# Editing a minibinder against a plasmid pRiA4b Orf3-like protein

The target was the plasmid pRiA4b Orf3-like domain-containing protein from Euryarchaeota.

Target sequence: MPALRFRVKSAWNPRGLWRDIVIGENRTLEDLHRGINHGFGLDFDHLWFFARGQKYWGSGARFVHPVELEEAYYDEWPGVRGEARDAGETPLSDLNLKVRDRLSYLFDYGGEWRFYMILKGEIEDEPSDKEPEVVKGEGEKIENQYGPGLPR

Starting binder sequence: MSSKFKPLSEAELEKALKKTKDIAKGLDKLVKSIAAKGFMSEEDKKEKSKLFAKASVIIQDFYNAGEYRLSFKLQARVDIFKLAVRVAIEAHQ

In silico complex, binder last:
């Protein structure tokens, strides 16, 4: 059972700030989120989601932080839910990704740190439960404690 | 963040939790106002900034006190408010 190699690119600087992340296919989108946060230096606690393709809002299902689903936000604000699904219960293998398929990742709903990623291939000799690992990249980690949604 | 924290006293924690509830009520009221008219007025922007500033202080206070779950829950409340405003405005387009 293979691991998957993603090229994850910052949407604002895709050539200058990116990471290749290898992750077991049985790992979840929440596991991939942790790999992205570590790889780019996103140490802040924010809500986030993955979506298929590269249209972040309105691209169908949002695979969200589990906390978003645990809270009663959707009862208070109609229409916010949409097709929200639990990223923590979504293995990468359930997405049926093919080489060159794209995922988008949005971190911080106010700051909208946008990333997209392309499945580059499978790595057959890596375990399907491999923890996310950055294996290649370019650009300095963000590591900004004053992210767009934090105090100014 | 250092590995040290300064726990909140019982009175400090009670006050911070009360402020958190007041902020949540303020955010809910603001979303409903925006949803009714379909845009964020200058008055709404000022109220949002005021609520965000208050939330940021409490988020940091909880974090510094080792109350990481309370800190994150308030941050998540602020984040989901931003989505709710987007949805409310888009519903008028």
């Amino acid at each position: 059972m293979p691991a998957l190699r993603f090229r994850v690119k910052s949407a604002w600087n895709p050539r200058g700030l990116w990471r290749d992340i290898v992750i077991g296919e049985n790992r979840t989108l929440e596991d991939l989120h942790r790999g992205i946060n570590h790889g780019f230096g996103l140490d802040f606690d924010h809500l986030w989601f993955f979506a298929r393709g590269q249209k972040y809002w309105g691209s169908g299902a949002r695979f969200v932080h589990p906390v978003e689903l645990e809270e009663a936000y959707y009862d208070e604000w109609p229409g916010v839910r949409g097709e929200a699904r639990d990223a923590g219960e979504t293995p990468l293998s359930d997405l049926n990704l093919k080489v060159r398929d794209r995922l988008s990742y949005l971190f911080d709903y106010g700051g909208e740190w946008r990333f997209y990623m392309i499945l580059k291939g499978e790595i057959e000799d890596e375990p399907s439960d491999k923890e996310p690992e950055v294996v290649k990249g370019e650009g300095e980690k963000i590591e900004n404690q004053y992210g767009p949604g934090l105090p100014r | 963040m250092s590995s040290k924290f300064k726990p909140l006293s019982e009175a400090e924690l009670e006050k911070a939790l009360k402020k958190t509830k007041d902020i949540a009520k303020g955010l809910d009221k603001l979303v409903k106002s925006i949803a009714a008219k379909g845009f964020m007025s200058e008055e709404d922007k000022k109220e949002k900034s005021k609520l965000f500033a208050k939330a940021s202080v409490i988020i940091q206070d909880f974090y510094n006190a080792g109350e990481y779950r309370l800190s994150f829950k308030l941050q998540a409340r602020v984040d989901i408010f931003k989505l709710a405003v987007r949805v409310a405005i888009e519903a008028h387009q």

Structures and binding changes were computed rather than measured, and reflect how a prediction model judged each variant's interface.

## Round 1: D28W+R86L

D28W+R86L was predicted to bind worse than the starting design, which remained the incumbent. On binder helix 1, W28 traded a hydrogen bond to target W77 for packing against E76 and W77. On helix 3, L86 still touched target W57 but lost the arginine's salt bridge to E112, while binder I80 lost contact with target V80. The new packing may not have repaid the lost polar bonds, though neither edit was tested alone.

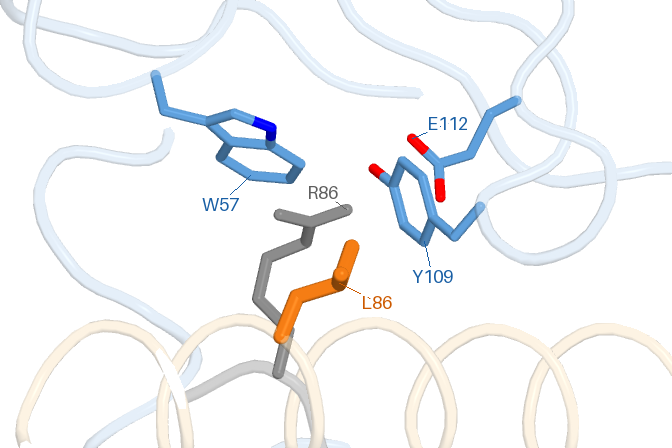
R86L beside target W57, Y109 and E112, with the old side chain in gray, the new one in orange and target residues in blue. These views use one predicted model apiece and draw its polar contacts as dashes; the text follows the consensus of the predictions, so the two can differ.

## Round 2: D79Q+A84I

D79Q+A84I, both on helix 3, was predicted to be strongly deleterious. Binder D79 had hydrogen-bonded to target H46 and the backbone of L47, and A84 had rested against target W77. The variant could not be placed reliably, so its contacts were uncertain. Disturbed hydrogen bonds or crowding by the branched isoleucine could each have contributed.

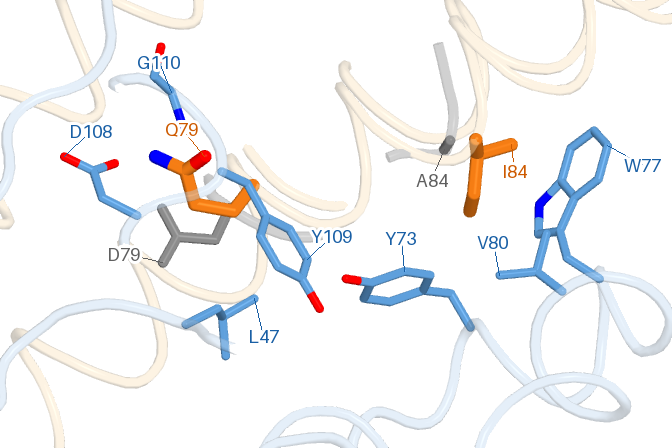
D79Q+A84I near target L47, W77, D108 and Y109.

## Round 3: K4E

K4E was predicted to be neutral and was not kept. Neither side chain at this binder loop position made lasting contact with the target, which probably explains why reversing the charge mattered so little.

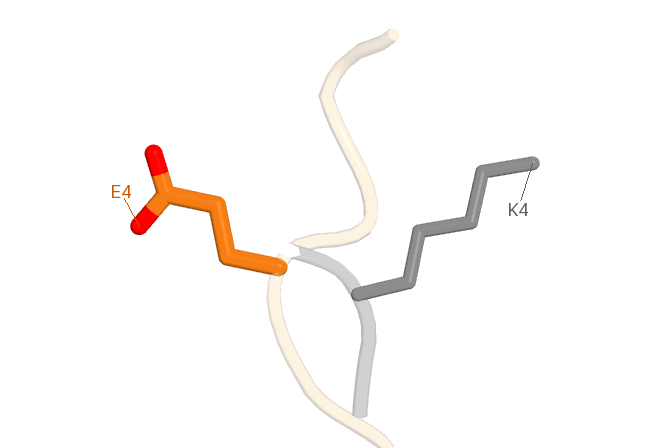
K4E, with no target residue near enough to be drawn.

## Round 4: S56L+R86L

S56L+R86L was predicted to destabilize the complex. Binder S56, on helix 2, had no persistent target partner, and the variant's binding geometry was uncertain. Both pairs containing R86L had now fared worse, hinting that the salt bridge to target E112 was useful, although a second edit clouded each comparison.

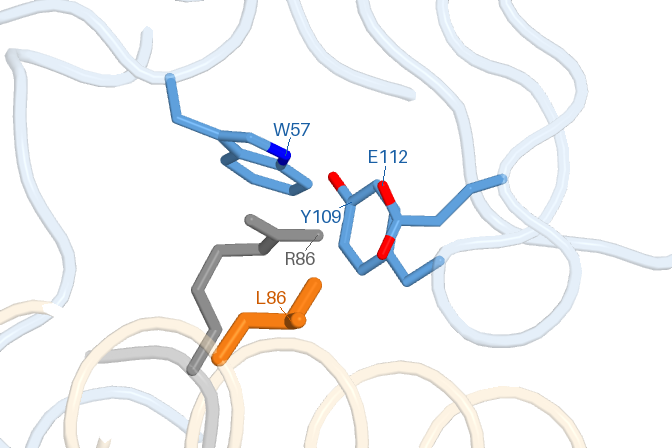
R86L with target W57, Y109 and E112.

## Round 5: V31I+I80L

The conservative pair V31I+I80L was predicted to bind worse. On helix 1, I31 lay against target W77 much as valine had. On helix 3, L80 kept target L47, E68 and Y73 and gained E71, but gave up W77, V80 and Y109. The salt bridge from binder R69 to target E70 also went, as did the packing of binder D79 on target H46. Isoleucine's branching may fit this hydrophobic patch better than leucine's.

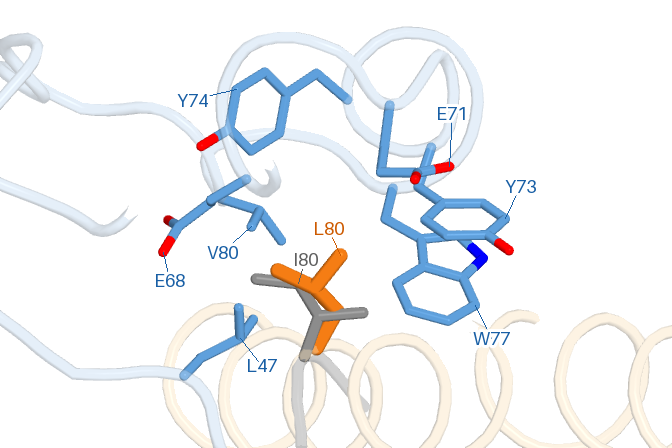
I80L among target L47, E68, E71, Y73, W77 and V80.

## Round 6: L83M

L83M, on helix 3, was predicted to be deleterious. Methionine retained target W57 and V80 but lost Y109, and the binder shifted. Its Q75 and D79 stopped packing against target H46, and its R77 lost a salt bridge to target E76, although K73 gained one to target E70. The longer, more flexible side chain apparently seated the helix less well.

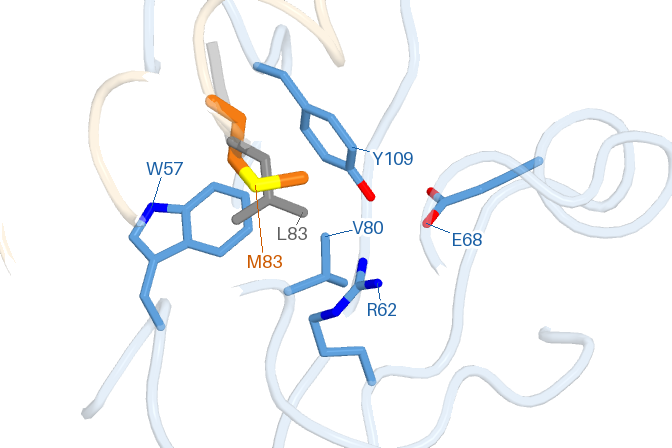
L83M surrounded by target W57, R62, E68, V80 and Y109.

## Round 7: F81W+R86W

F81W+R86W was predicted to destabilize the complex severely. In the incumbent's helix 3, F81 touched target W77, and R86 lay on target W57 while pairing with E112. No dependable placement emerged for the variant. Tryptophan cannot make that salt bridge, and two indole rings may have been too bulky beside the target's own tryptophans.

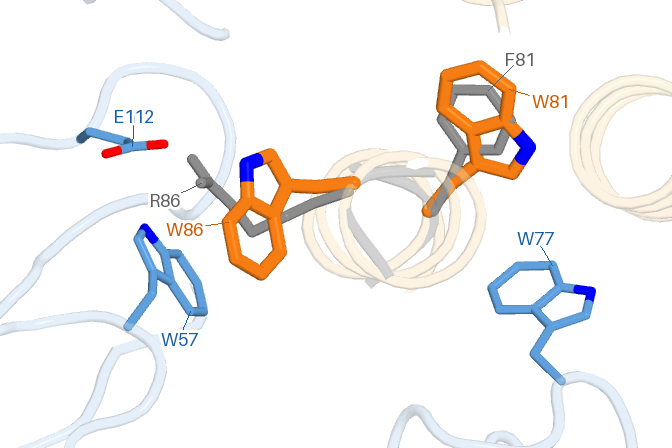
F81W+R86W laid onto the earlier design's pose, with target W57, W77 and E112.

## Round 8: K82H

K82H, on helix 3, was predicted to bind far better and became the incumbent. Histidine kept the lysine's packing against target Y109 and G110 but dropped its salt bridge to D108, and binder F81 lost contact with target W77. These contacts do not explain the gain. A compact ring may simply suit the surface at Y109 and G110 better than a flexible, charged chain.

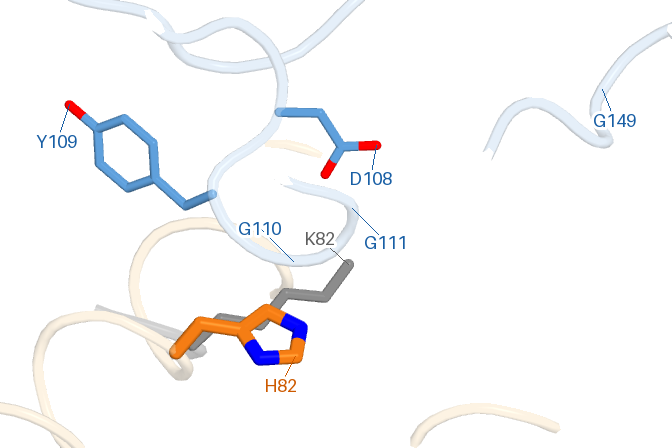
K82H beside target D108, Y109 and G110.

## Round 9: Q75N+I80Y

Added to the K82H incumbent, Q75N+I80Y was predicted to be strongly deleterious. On helix 3, N75 exchanged packing on target H46 for a hydrogen bond to the D45 backbone, and Y80 reached target Y74 but lost Y109. Binder F72 also left target H46, and binder R77 lost its bridge to target E76. The larger ring, the shorter amide or both may have unsettled neighboring contacts.

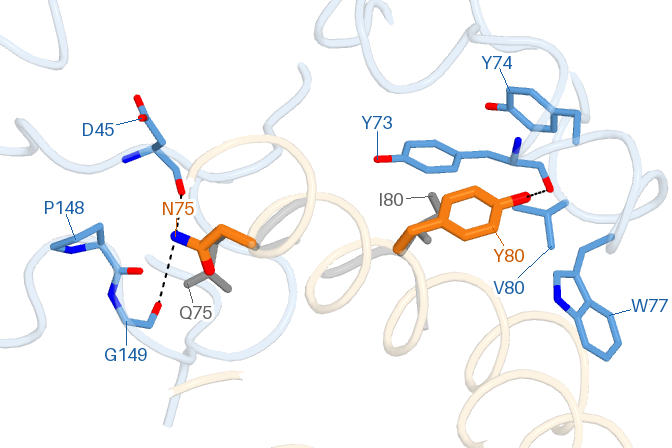
Q75N+I80Y near target D45, Y73, Y74, W77 and V80.

## Round 10: V87D

V87D, late in helix 3, was predicted to bind worse. Valine had sat against target G79, whereas aspartate only grazed G79 and V80. Farther away, binder D28 and R77 lost their polar bonds to target W77 and E76, respectively, and binder K73 switched from target E71 to E70. A carboxylate was probably a poor match for this nonpolar spot.

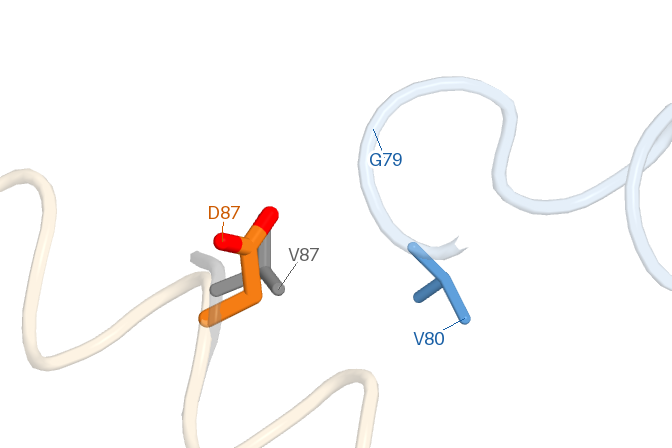
V87D next to target G79 and V80.

## Round 11: V31H

V31H was predicted to be neutral, and the incumbent stood. From helix 1, histidine preserved the contact with target W77 and added both packing and a hydrogen bond to Y73. The cost of taking a polar ring out of water may have offset those additions.

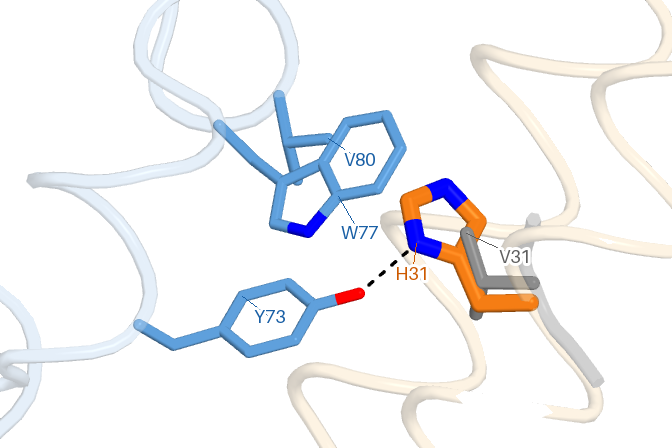
V31H with target Y73, W77 and V80.

## Round 12: D28Q

D28Q left predicted binding about the same and was set aside. Glutamine removed a negative charge near target E76 and rested on W77 instead of hydrogen-bonding to it. Meanwhile, binder R77 lost its bridge to target E76, and binder I80 lost target V80 and Y109. Relief of repulsion and these losses may have roughly cancelled.

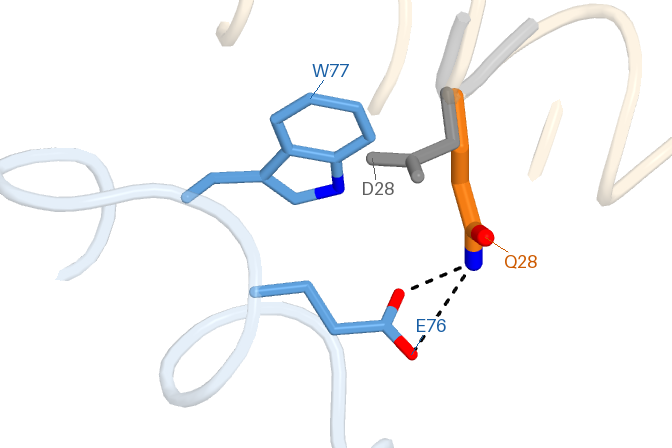
D28Q beside target E76 and W77.

## Round 13: I80W+H82Q

I80W+H82Q was predicted to bind far worse. Binder W80 lay against target Y73, W77 and V80, giving up L47, E68 and Y109, and the bridge from binder R77 to target E76 broke again. Q82 kept histidine's partners, target Y109 and G110. An oversized residue at position 80 would be consistent with round 9, but this pair also removed the favorable histidine, so the causes could not be separated.

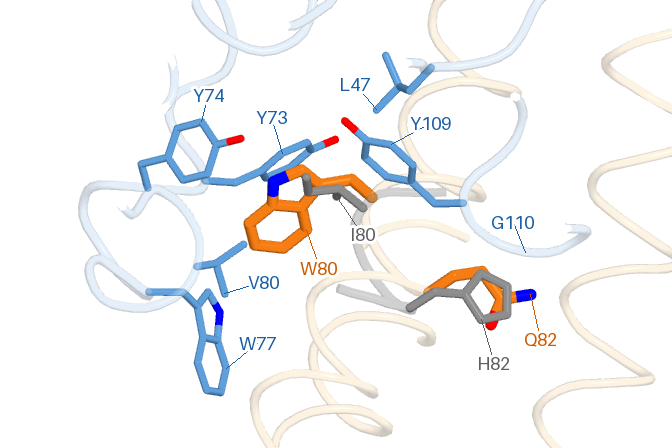
I80W+H82Q among target L47, Y73, W77, V80, Y109 and G110.

## Round 14: I59K+L83K

I59K+L83K was predicted to stabilize the complex, and both edits joined K82H in the incumbent. On helix 2, where I59 had no regular partner, K59 formed a salt bridge to target D45. On helix 3, K83 kept leucine's packing against target W57, V80 and Y109, adding a salt bridge to E68 and a hydrogen bond to the V80 backbone despite the nearby positive charge of target R62. Binder F72 also gained target L47, and binder K73 paired with target E70.

Lysine's hydrocarbon stem plausibly stood in for leucine while its amine reached polar partners, a combination methionine could not offer. Either lysine, or both, could have produced the gain.

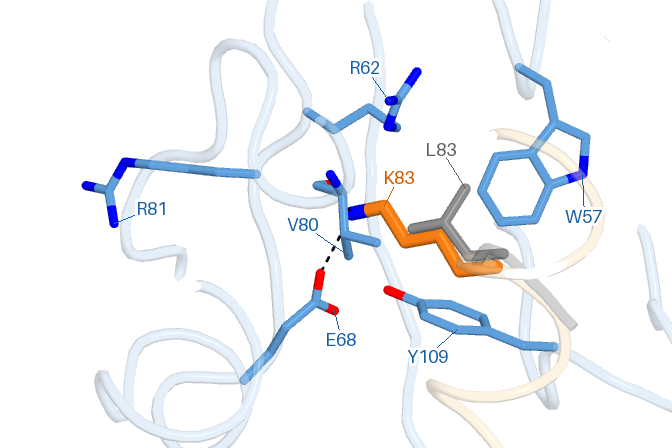
L83K among target W57, R62, E68, V80 and Y109.

## Round 15: D28Q+F62L

On the new incumbent, D28Q+F62L was predicted to be neutral and was not adopted. Binder Q28 again traded its position's hydrogen bond to target W77 for packing, this time also hydrogen-bonding to E76, and binder V87 gained target V80. Position 62, on helix 2, had no lasting target contact before or after. As in round 12, acid and amide seemed about equally acceptable at position 28.

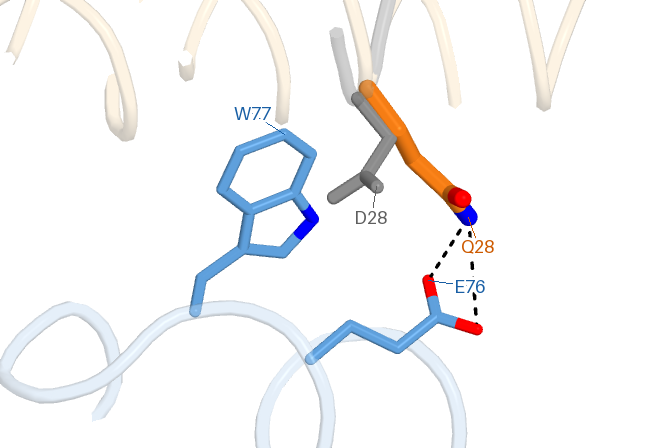
D28Q with target E76 and W77.

## The final design: I59K+K82H+L83K

The best design carried I59K+K82H+L83K. It was predicted to bind far better than the start, with a confidently modelled interface.

Final binder sequence: MSSKFKPLSEAELEKALKKTKDIAKGLDKLVKSIAAKGFMSEEDKKEKSKLFAKASVIKQDFYNAGEYRLSFKLQARVDIFHKAVRVAIEAHQ

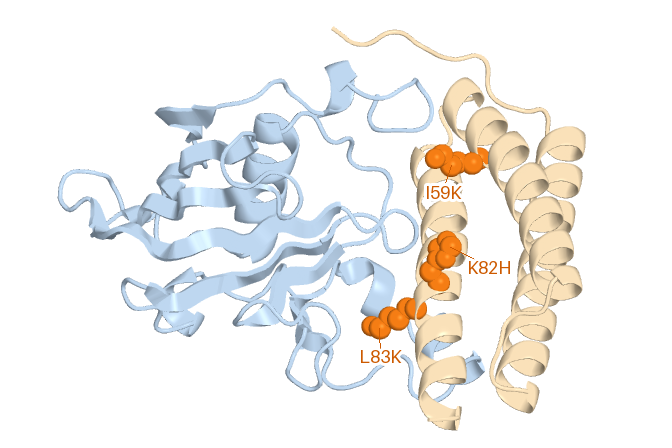
The whole final complex, with the target in pale blue, the binder in pale orange and the I59K+K82H+L83K side chains as orange spheres.

## What this target wants from a binder

The predictions favored an interface carried by binder helix 3. Its F72, A76 and I80 supplied hydrophobic packing around target L47, its D79 hydrogen-bonded to target H46 and L47, and its F81 and A84 joined V31 of helix 1 against target W77. At binder position 80 they favored isoleucine: variants with leucine, tyrosine or tryptophan all fared worse, though each carried a second edit. The clearest preference was for histidine over lysine at position 82.

Around this core, the models favored basic side chains facing the target's acids, with binder K59 at target D45, R69 and K73 at E70, R77 at E76, K83 at E68, and R86 at E112. Binder positions 28 and 31 tolerated glutamine and histidine, respectively, without benefit.

The predictions argued against methionine at binder position 83 and aspartate at 87. Less certainly, because the edits were paired, they disfavored replacing D79 or R86 and enlarging F81 or A84. An extra polar bond was not enough to justify an edit: V31H added one with no predicted benefit, while K82H gave one up and was predicted to be strongly beneficial.